Student: The target is Regulator of ribonuclease activity B domain-containing protein, from Sphingobacteriaceae.

Target sequence: MANNSNTFFTTDLYNSEIHLEINEDILDNIYADGIKSEEKLPIEFVFITDNEQKAILFKNSLLLQFPTYSKIAAEKSDDLWDIQGITHPIEMSLNEINNWNQIMWDFGYQYDCQLDGWQVGT

Starting minibinder sequence: VAWDAVVRVPVPGPPRPQVFYRRSRKLGVRYYVRVLEREPGGATIRVQAYAELTPEEREEVIEEARRRLQ

Backbone model:
Amino acid sequence: MANNSNTFFTTDLYNSEIHLEINEDILDNIYADGIKSEEKLPIEFVFITDNEQKAILFKNSLLLQFPTYSKIAAEKSDDLWDIQGITHPIEMSLNEINNWNQIMWDFGYQYDCQLDGWQVGT
Amino acid sequence: VAWDAVVRVPVPGPPRPQVFYRRSRKLGVRYYVRVLEREPGGATIRVQAYAELTPEEREEVIEEARRRLQ
Repeated sequence: MANNSNTFFTTDLYNSEIHLEINEDILDNIYADGIKSEEKLPIEFVFITDNEQKAILFKNSLLLQFPTYSKIAAEKSDDLWDIQGITHPIEMSLNEINNWNQIMWDFGYQYDCQLDGWQVGT
Repeated sequence: VAWDAVVRVPVPGPPRPQVFYRRSRKLGVRYYVRVLEREPGGATIRVQAYAELTPEEREEVIEEARRRLQ
């Protein structure tokens, strides 16, 4: 079965909205605060989806597949559901951030959950 | 970058995080924020967005950023 049964994080969004090209600019802002590209920092992330069942399923899948992540939680926020968490420390290099973005994007797509944002606390 | 601005926002307590990237939930616009200066009751932040925004849309992004700094 094709994975085109997604109703929220659709194939069109999956193909068009990852925007890896902006990560160089984001990292330049991180580096401007004195962080080195080889430094490893936890990433705080949030996914969104449109109902509770998808959010809880995705939370449980994150707990299973990413056991080194912490503070995994699902919460209703406005008309959507947030699934948030914190990674183990990840290298602040462009290649590693692009790789992490891609892994999270693809994983969320399996569950109709879209990576909505991420941050580091420098 | 289609919009790049420095603004002051009221934030109770110390602003966190220092740098973040988000998609606006109301607008769908990607933006990121860097805290430039912390001050009592607020912060000076740089906001960069990757779409042309009306003044009303800019205020929405700034308000989203302010909420996320709490």

The structures and binding effects discussed here are predictions, not measurements.

In the first round, does R30N strengthen binding to the target?

Tutor: No, predicted binding stays about the same. Binder R30 hydrogen-bonds to target H19 and rests against it, whereas the shorter asparagine touches target I22. Other contacts rearrange, including a new salt bridge from binder R23 to target E17, which may compensate. The starting sequence remains the working design.

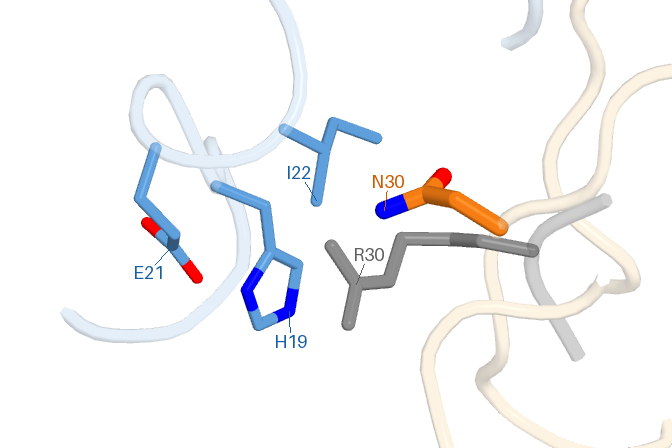
R30N near target H19, E21 and I22, with the old side chain gray, the new one orange and target residues blue. Only one of the repeated predictions is pictured each time, with dashes for its possible hydrogen bonds; the text counts only contacts that most of the models share.

Student: Is this binder improved by R23A?

Tutor: It appears not; the prediction hardly changes. Binder R23 makes a backbone-to-backbone hydrogen bond with target D116, and alanine keeps it. Such a bond needs no long side chain, which probably explains the tolerance. The working design keeps R23.

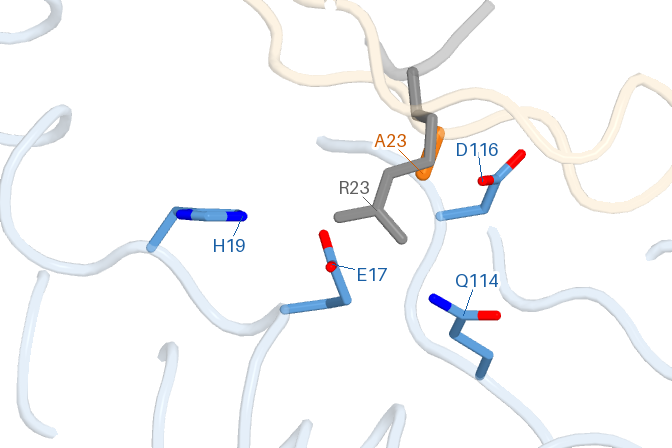
R23A beside target E17, H19, Q114 and D116.

Student: Real talk, is Q18L with F20M bad news for binding?

Tutor: No, good news: predicted binding rises. Binder L18 keeps glutamine's contact with target T122 and adds one with D33, while methionine lies against target Q119 as phenylalanine does. Binder V19 also gains packing with target V120, and binder R22 trades a hydrogen bond to target Q119 for a salt bridge to D116. The strand may fit more snugly, though neither edit can be credited alone. Both enter the working design.

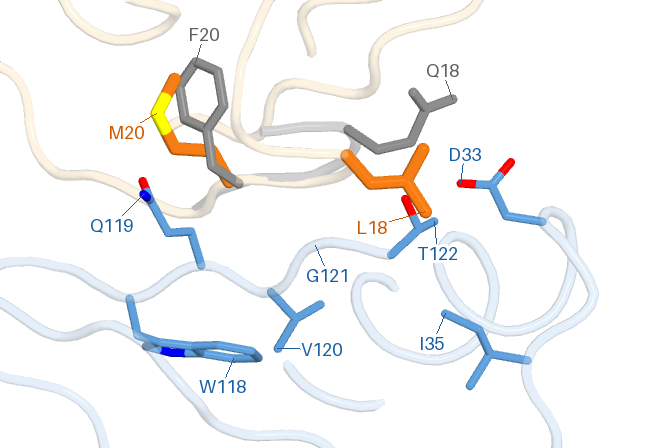
Q18L and F20M with target D33, I35 and W118 through T122.

Student: Would ordering Y50Q give me a better binder than I have now?

Tutor: No, the prediction is an equivalent binder. Both tyrosine and glutamine touch target I22 from this binder loop, so the aromatic ring seems dispensable. The edit is not carried forward.

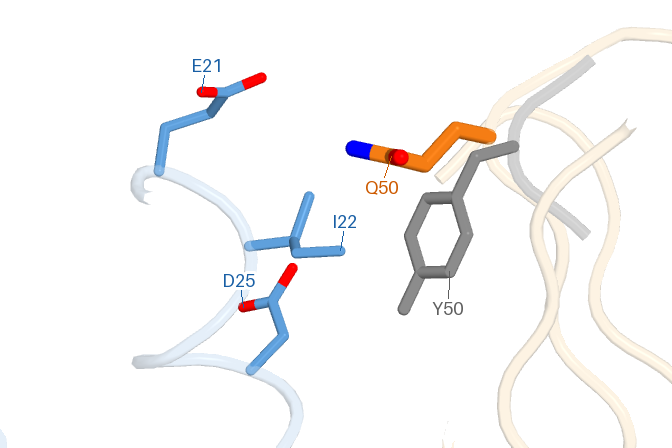
Y50Q near target E21, I22 and D25.

Student: For binding to the target, is the V19M variant an upgrade or a downgrade?

Tutor: A predicted downgrade. V19, in the binder's second strand, nestles against target I30 and V120 and shares a backbone hydrogen bond with V120. Methionine adds contact with target Q119 but loses that bond. The longer side chain may disturb strand pairing, which compact, branched valine tends to suit. V19 stays.

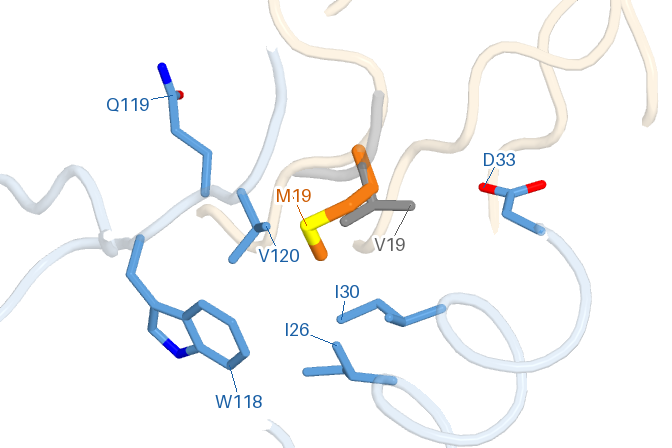
V19M among target I26, I30, D33, W118, Q119 and V120.

Student: Does P17E with Y21F strengthen binding?

Tutor: No, predicted binding gets far weaker. In the working design, P17 touches target Q119, while binder Y21 sits against target I22, I26 and W118 and bonds to the W118 backbone. The edits put a charge in a loop and remove tyrosine's hydroxyl. The variant cannot be placed reliably on the target, so its contacts offer no explanation. Neither edit is kept.

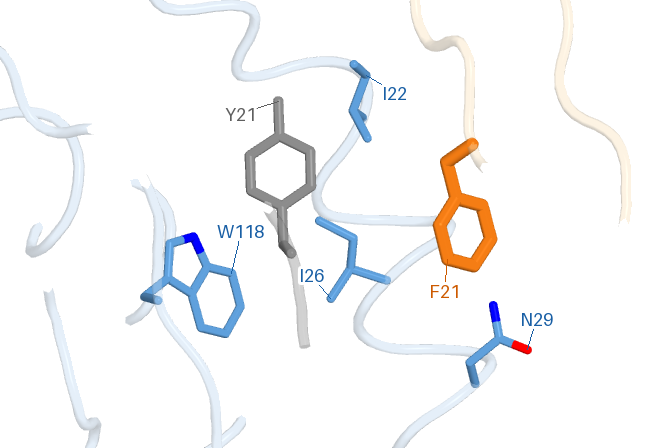
Y21F laid onto the earlier design's pose, near target I22, I26, N29 and W118.

Student: Is the binder improved by L18Q with M20Y?

Tutor: It appears not; modelled binding worsens. Glutamine still touches target T122 but gives up leucine's contact with D33, and binder V19 loses its packing against target V120. Tyrosine, like methionine, meets target Q119. This hints that binder position 18 matters, without isolating it. The working design keeps L18 and M20.

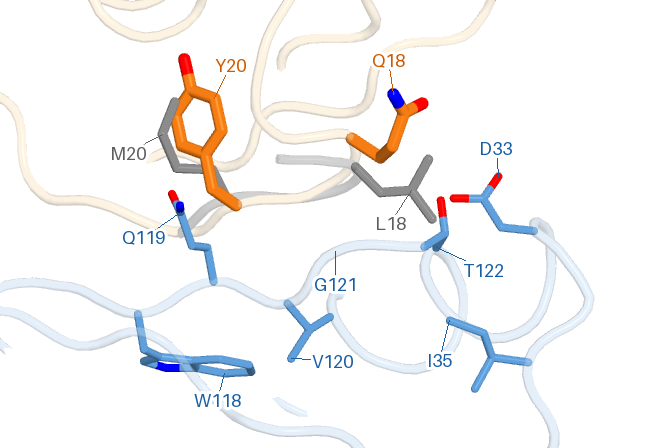
L18Q and M20Y with target D33, I35 and W118 through T122.

Student: Real talk, is R16Y with R30L bad news?

Tutor: Yes, predicted binding suffers. Binder R16 forms a salt bridge with target E44, whereas tyrosine only grazes target G121 and T122. Leucine at binder position 30 preserves packing with target H19 and I22 but loses the salt bridge to E17 and the hydrogen bond to H19. Losing these charge pairs together plausibly accounts for the drop, and both arginines stay.

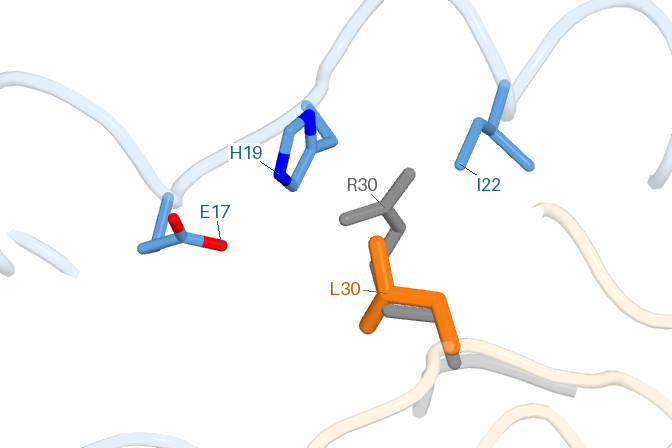
R30L beside target E17, H19 and I22.

Student: Would ordering L18F with R22P give me a better binder?

Tutor: No, it is expected to be worse. Phenylalanine touches target V120 in place of D33 and T122. Binder R22 has a salt bridge to target D116 and lies against G117, while proline scarcely reaches D116. Proline also lacks a backbone NH and may distort the strand, although either edit could be responsible. Both are set aside.

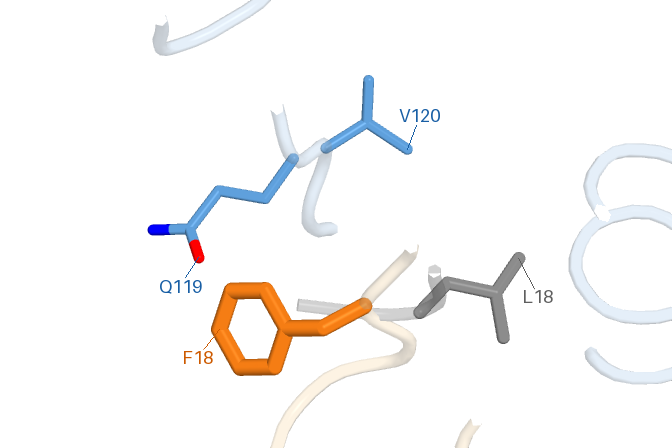
L18F near target Q119 and V120, with the old binder laid onto the new pose.

Student: Is Y32V an upgrade or a downgrade?

Tutor: A large predicted upgrade. From the binder's third strand, Y32 contacts target helix residues I26 and N29; valine touches only I26. Binder V19 and R34 now pack against target N29, and R34 against target A32 too, although binder V19 loses packing with target V120 and binder R22 loses its salt bridge. A smaller hydrophobic side chain may let the helix settle closer to the binder's sheet. Y32V joins the working design.

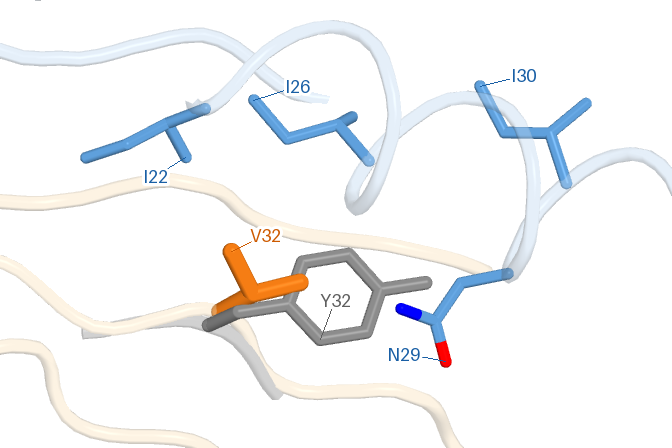
Y32V facing target I22, I26, N29 and I30.

Student: Does R34G with Q48D strengthen binding?

Tutor: No, computed binding gets far weaker. Binder R34 lies along target N29 and A32 and forms a salt bridge with D33, while binder Q48 hydrogen-bonds to target N29. Neither replacement holds a lasting contact, and the binder shifts position. It seems to lose its grip on the helix, despite a new salt bridge from binder R38 to target D33. The pair is dropped.

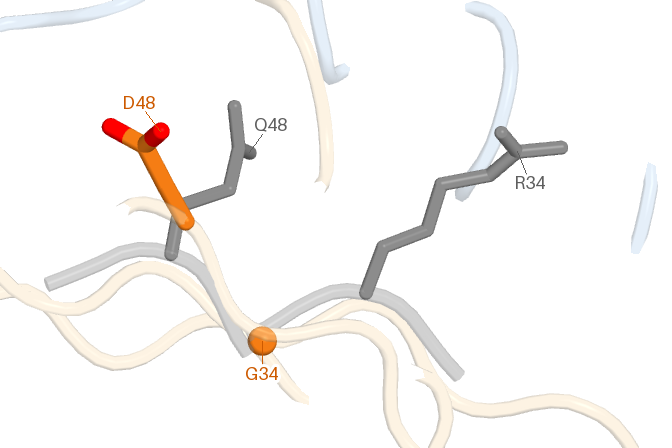
R34G and Q48D, with the old binder laid onto the new pose and no target residue close enough to draw.

Student: Is the binder improved by R25L with R34F?

Tutor: It appears not; predicted binding worsens sharply. Binder loop residue R25 hydrogen-bonds to target S77 and forms salt bridges with D82 and D116; leucine merely touches target I48. Phenylalanine at binder position 34 retains contact with target N29 but loses A32 and D33. Hydrophobic side chains seem poor substitutes near these acidic residues, though the cost cannot be divided between the edits. Neither is kept.

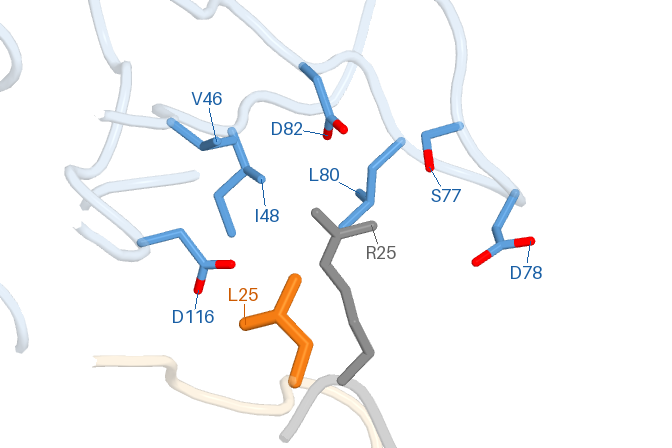
R25L amid target residues including I48, S77, D82 and D116.

Student: Real talk, is P17Y bad news for binding?

Tutor: Yes, modelled binding suffers greatly. Proline rests on target Q119, whereas tyrosine contacts target I30 and hydrogen-bonds to D33 and the V120 backbone. Those new contacts do not explain the loss. Perhaps proline's rigidity shapes the loop leading into the binder's second strand, which would also fit the round containing P17E. P17 stays.

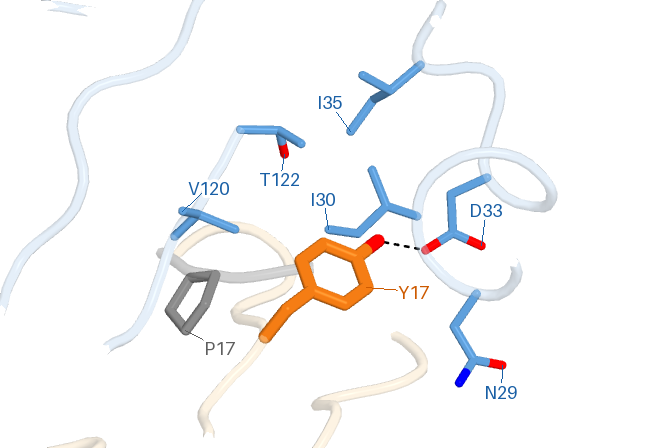
P17Y near target residues including I30, D33 and V120, with the old binder laid onto the new pose.

Student: Would ordering V32E with Y50M give me a better binder?

Tutor: No, a far worse one is predicted. Glutamate keeps valine's contact with target I26 and adds a hydrogen bond to N29, but puts a charge against a hydrophobic surface. Methionine loses tyrosine's contacts with target I22 and D25, and binder Y21 stops packing against target W118. Since Y50Q is tolerated earlier, V32E is the likelier cause, though it is not isolated. The working design is unchanged.

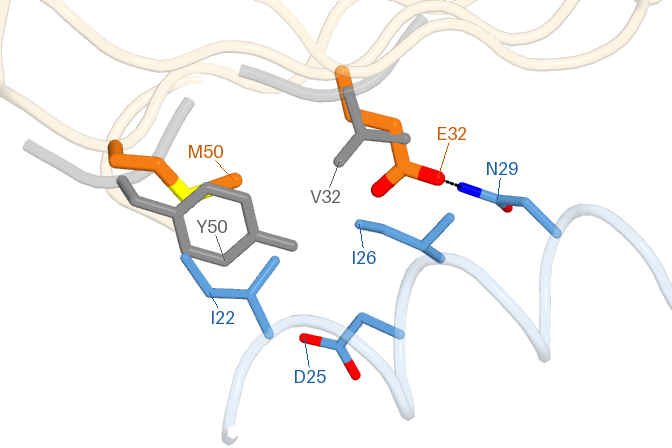
V32E and Y50M with target I22, D25, I26 and N29.

Student: Is L18R with Q48H an upgrade or a downgrade?

Tutor: Neither; the prediction is a sideways move. Arginine keeps the backbone bond to target V120, turns leucine's packing with D33 into a salt bridge, and touches G121 and T122. Histidine loses glutamine's hydrogen bond to target N29. The effects may cancel, or both may be small. Neither edit is adopted.

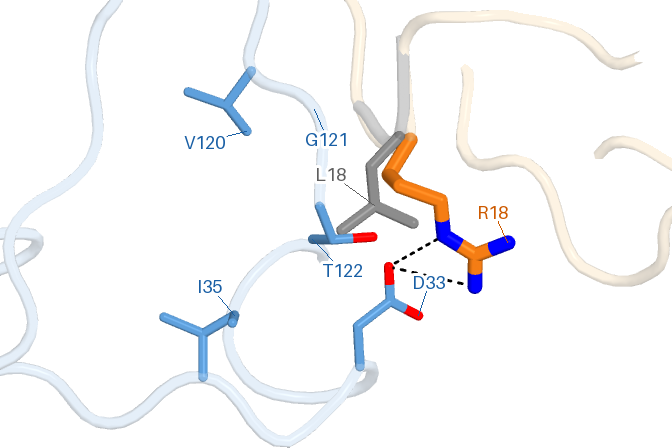
L18R beside target D33, I35, V120, G121 and T122.

Student: Does R46K with Y50G strengthen binding?

Tutor: No, computed binding stays about level. R46, in the binder's fourth strand, hydrogen-bonds to target N29, which lysine only brushes. Glycine gives up tyrosine's packing with target I22 and D25 and its hydrogen bond to D25. These contacts may contribute little, or rearrangements such as a new bond from binder R34 to the target A32 backbone may compensate. The working design keeps R46 and Y50.

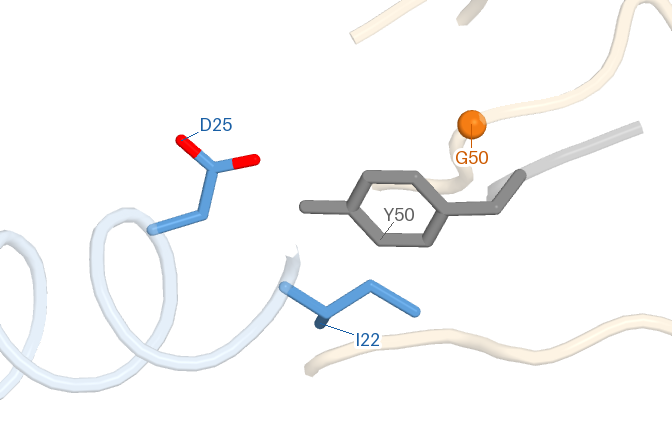
Y50G near target I22 and D25.

Student: Is the binder improved by R34L?

Tutor: It appears not; predicted binding falls steeply. Leucine makes no stable target contact, so arginine's salt bridge to target D33 and its packing with N29 and A32 all disappear. This single edit isolates binder position 34, which probably needs both reach and positive charge. R34 stays.

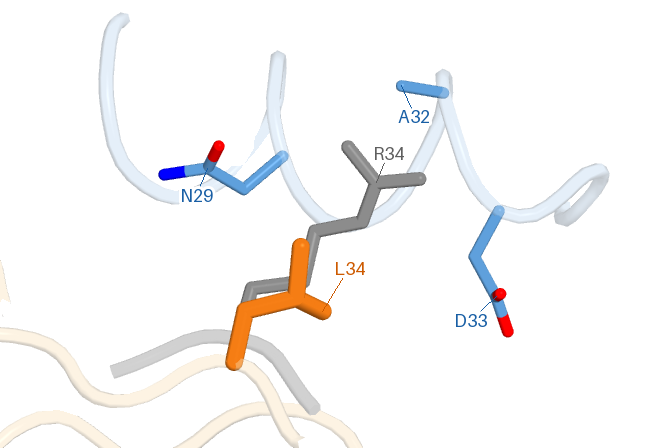
R34L opposite target N29, A32 and D33.

Student: Real talk, is V1A together with R34L bad news?

Tutor: Yes, binding is predicted to suffer badly. Binder V1 only skims target D25, and alanine has no persistent contact. Leucine touches target N29 here but still cannot form the salt bridge to D33. Given its effect alone, R34L could account for the loss. Both edits are left out.

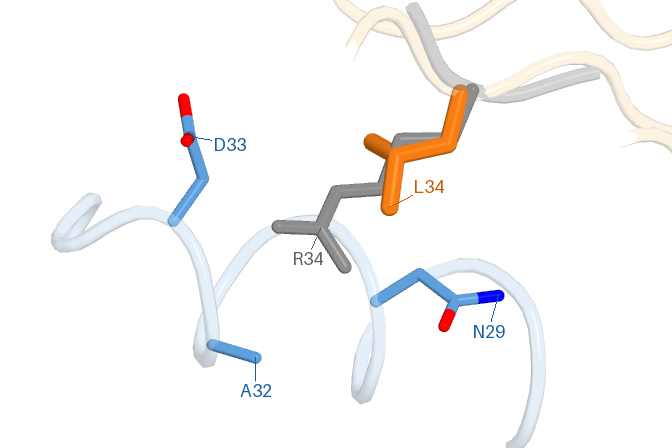
R34L with target N29, A32 and D33.

Student: Would ordering R25K with R34L give me a better binder than I have now?

Tutor: No, a much worse one is expected. Lysine preserves arginine's links to target S77 and D82 but loses D116, which binder R22 picks up. Leucine again touches only target N29. Since R34L is already so costly alone, this round says little about lysine at binder position 25. Neither edit is carried forward.

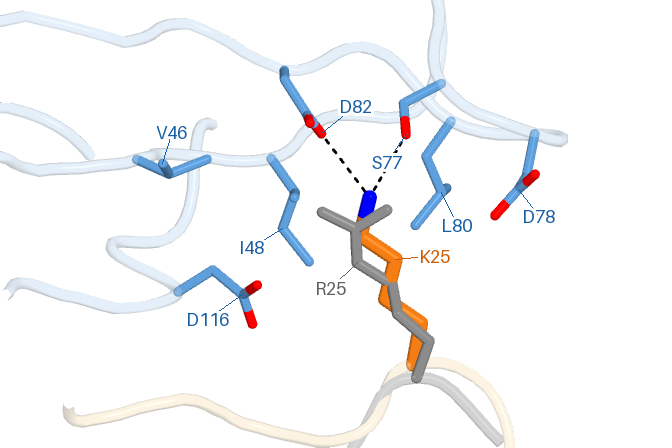
R25K amid target residues including S77, D82 and D116.

Student: Which design comes out best overall?

Tutor: The working design carrying Q18L, F20M and Y32V. Its predicted binding is far better than the starting design's, and its interface is modelled with confidence.

Final sequence: VAWDAVVRVPVPGPPRPLVMYRRSRKLGVRYVVRVLEREPGGATIRVQAYAELTPEEREEVIEEARRRLQ

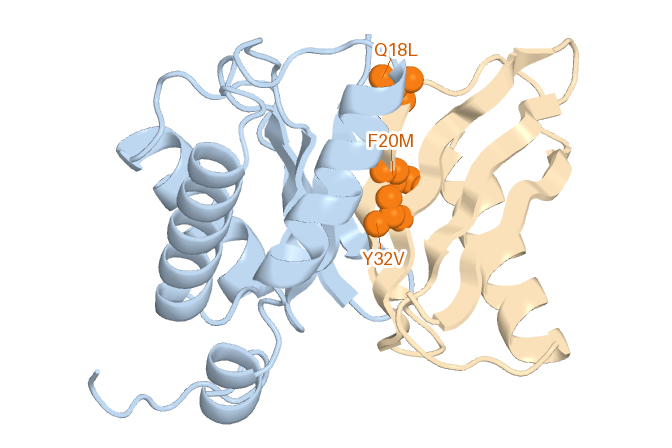
The whole final complex, with the target pale blue, the binder pale orange and side chains that differ from the start as orange spheres.

Student: So what does this target want from a binder?

Tutor: The predictions favor a binder strand that pairs with the target's backbone: binder L18 and V19 with target V120, binder Y21 with target W118, and binder R23 with target D116. Along that binder stretch, they favor proline at 17, compact valine at 19, and leucine at 18 together with methionine at 20. The ring of binder Y21 covers target I22, I26 and W118, though no round tests it alone.

Against the target helix, they favor a small hydrophobic side chain at binder position 32, facing target I26, and arginine at binder position 34, reaching target D33. Other positive charges meet acidic patches: binder R16 with target E44, binder R25 with target D82 and D116, and binder R30 with target E17. Support for these comes from paired edits, and R30N alone is neutral. The side chains at binder positions 23, 46 and 50 look more forgiving.

The clearest things to avoid in the binder are losing R34, putting tyrosine at 17 or 32, and lengthening V19 to methionine. With less certainty, the predictions also argue against a negative charge at binder position 32 and proline within the pairing strand.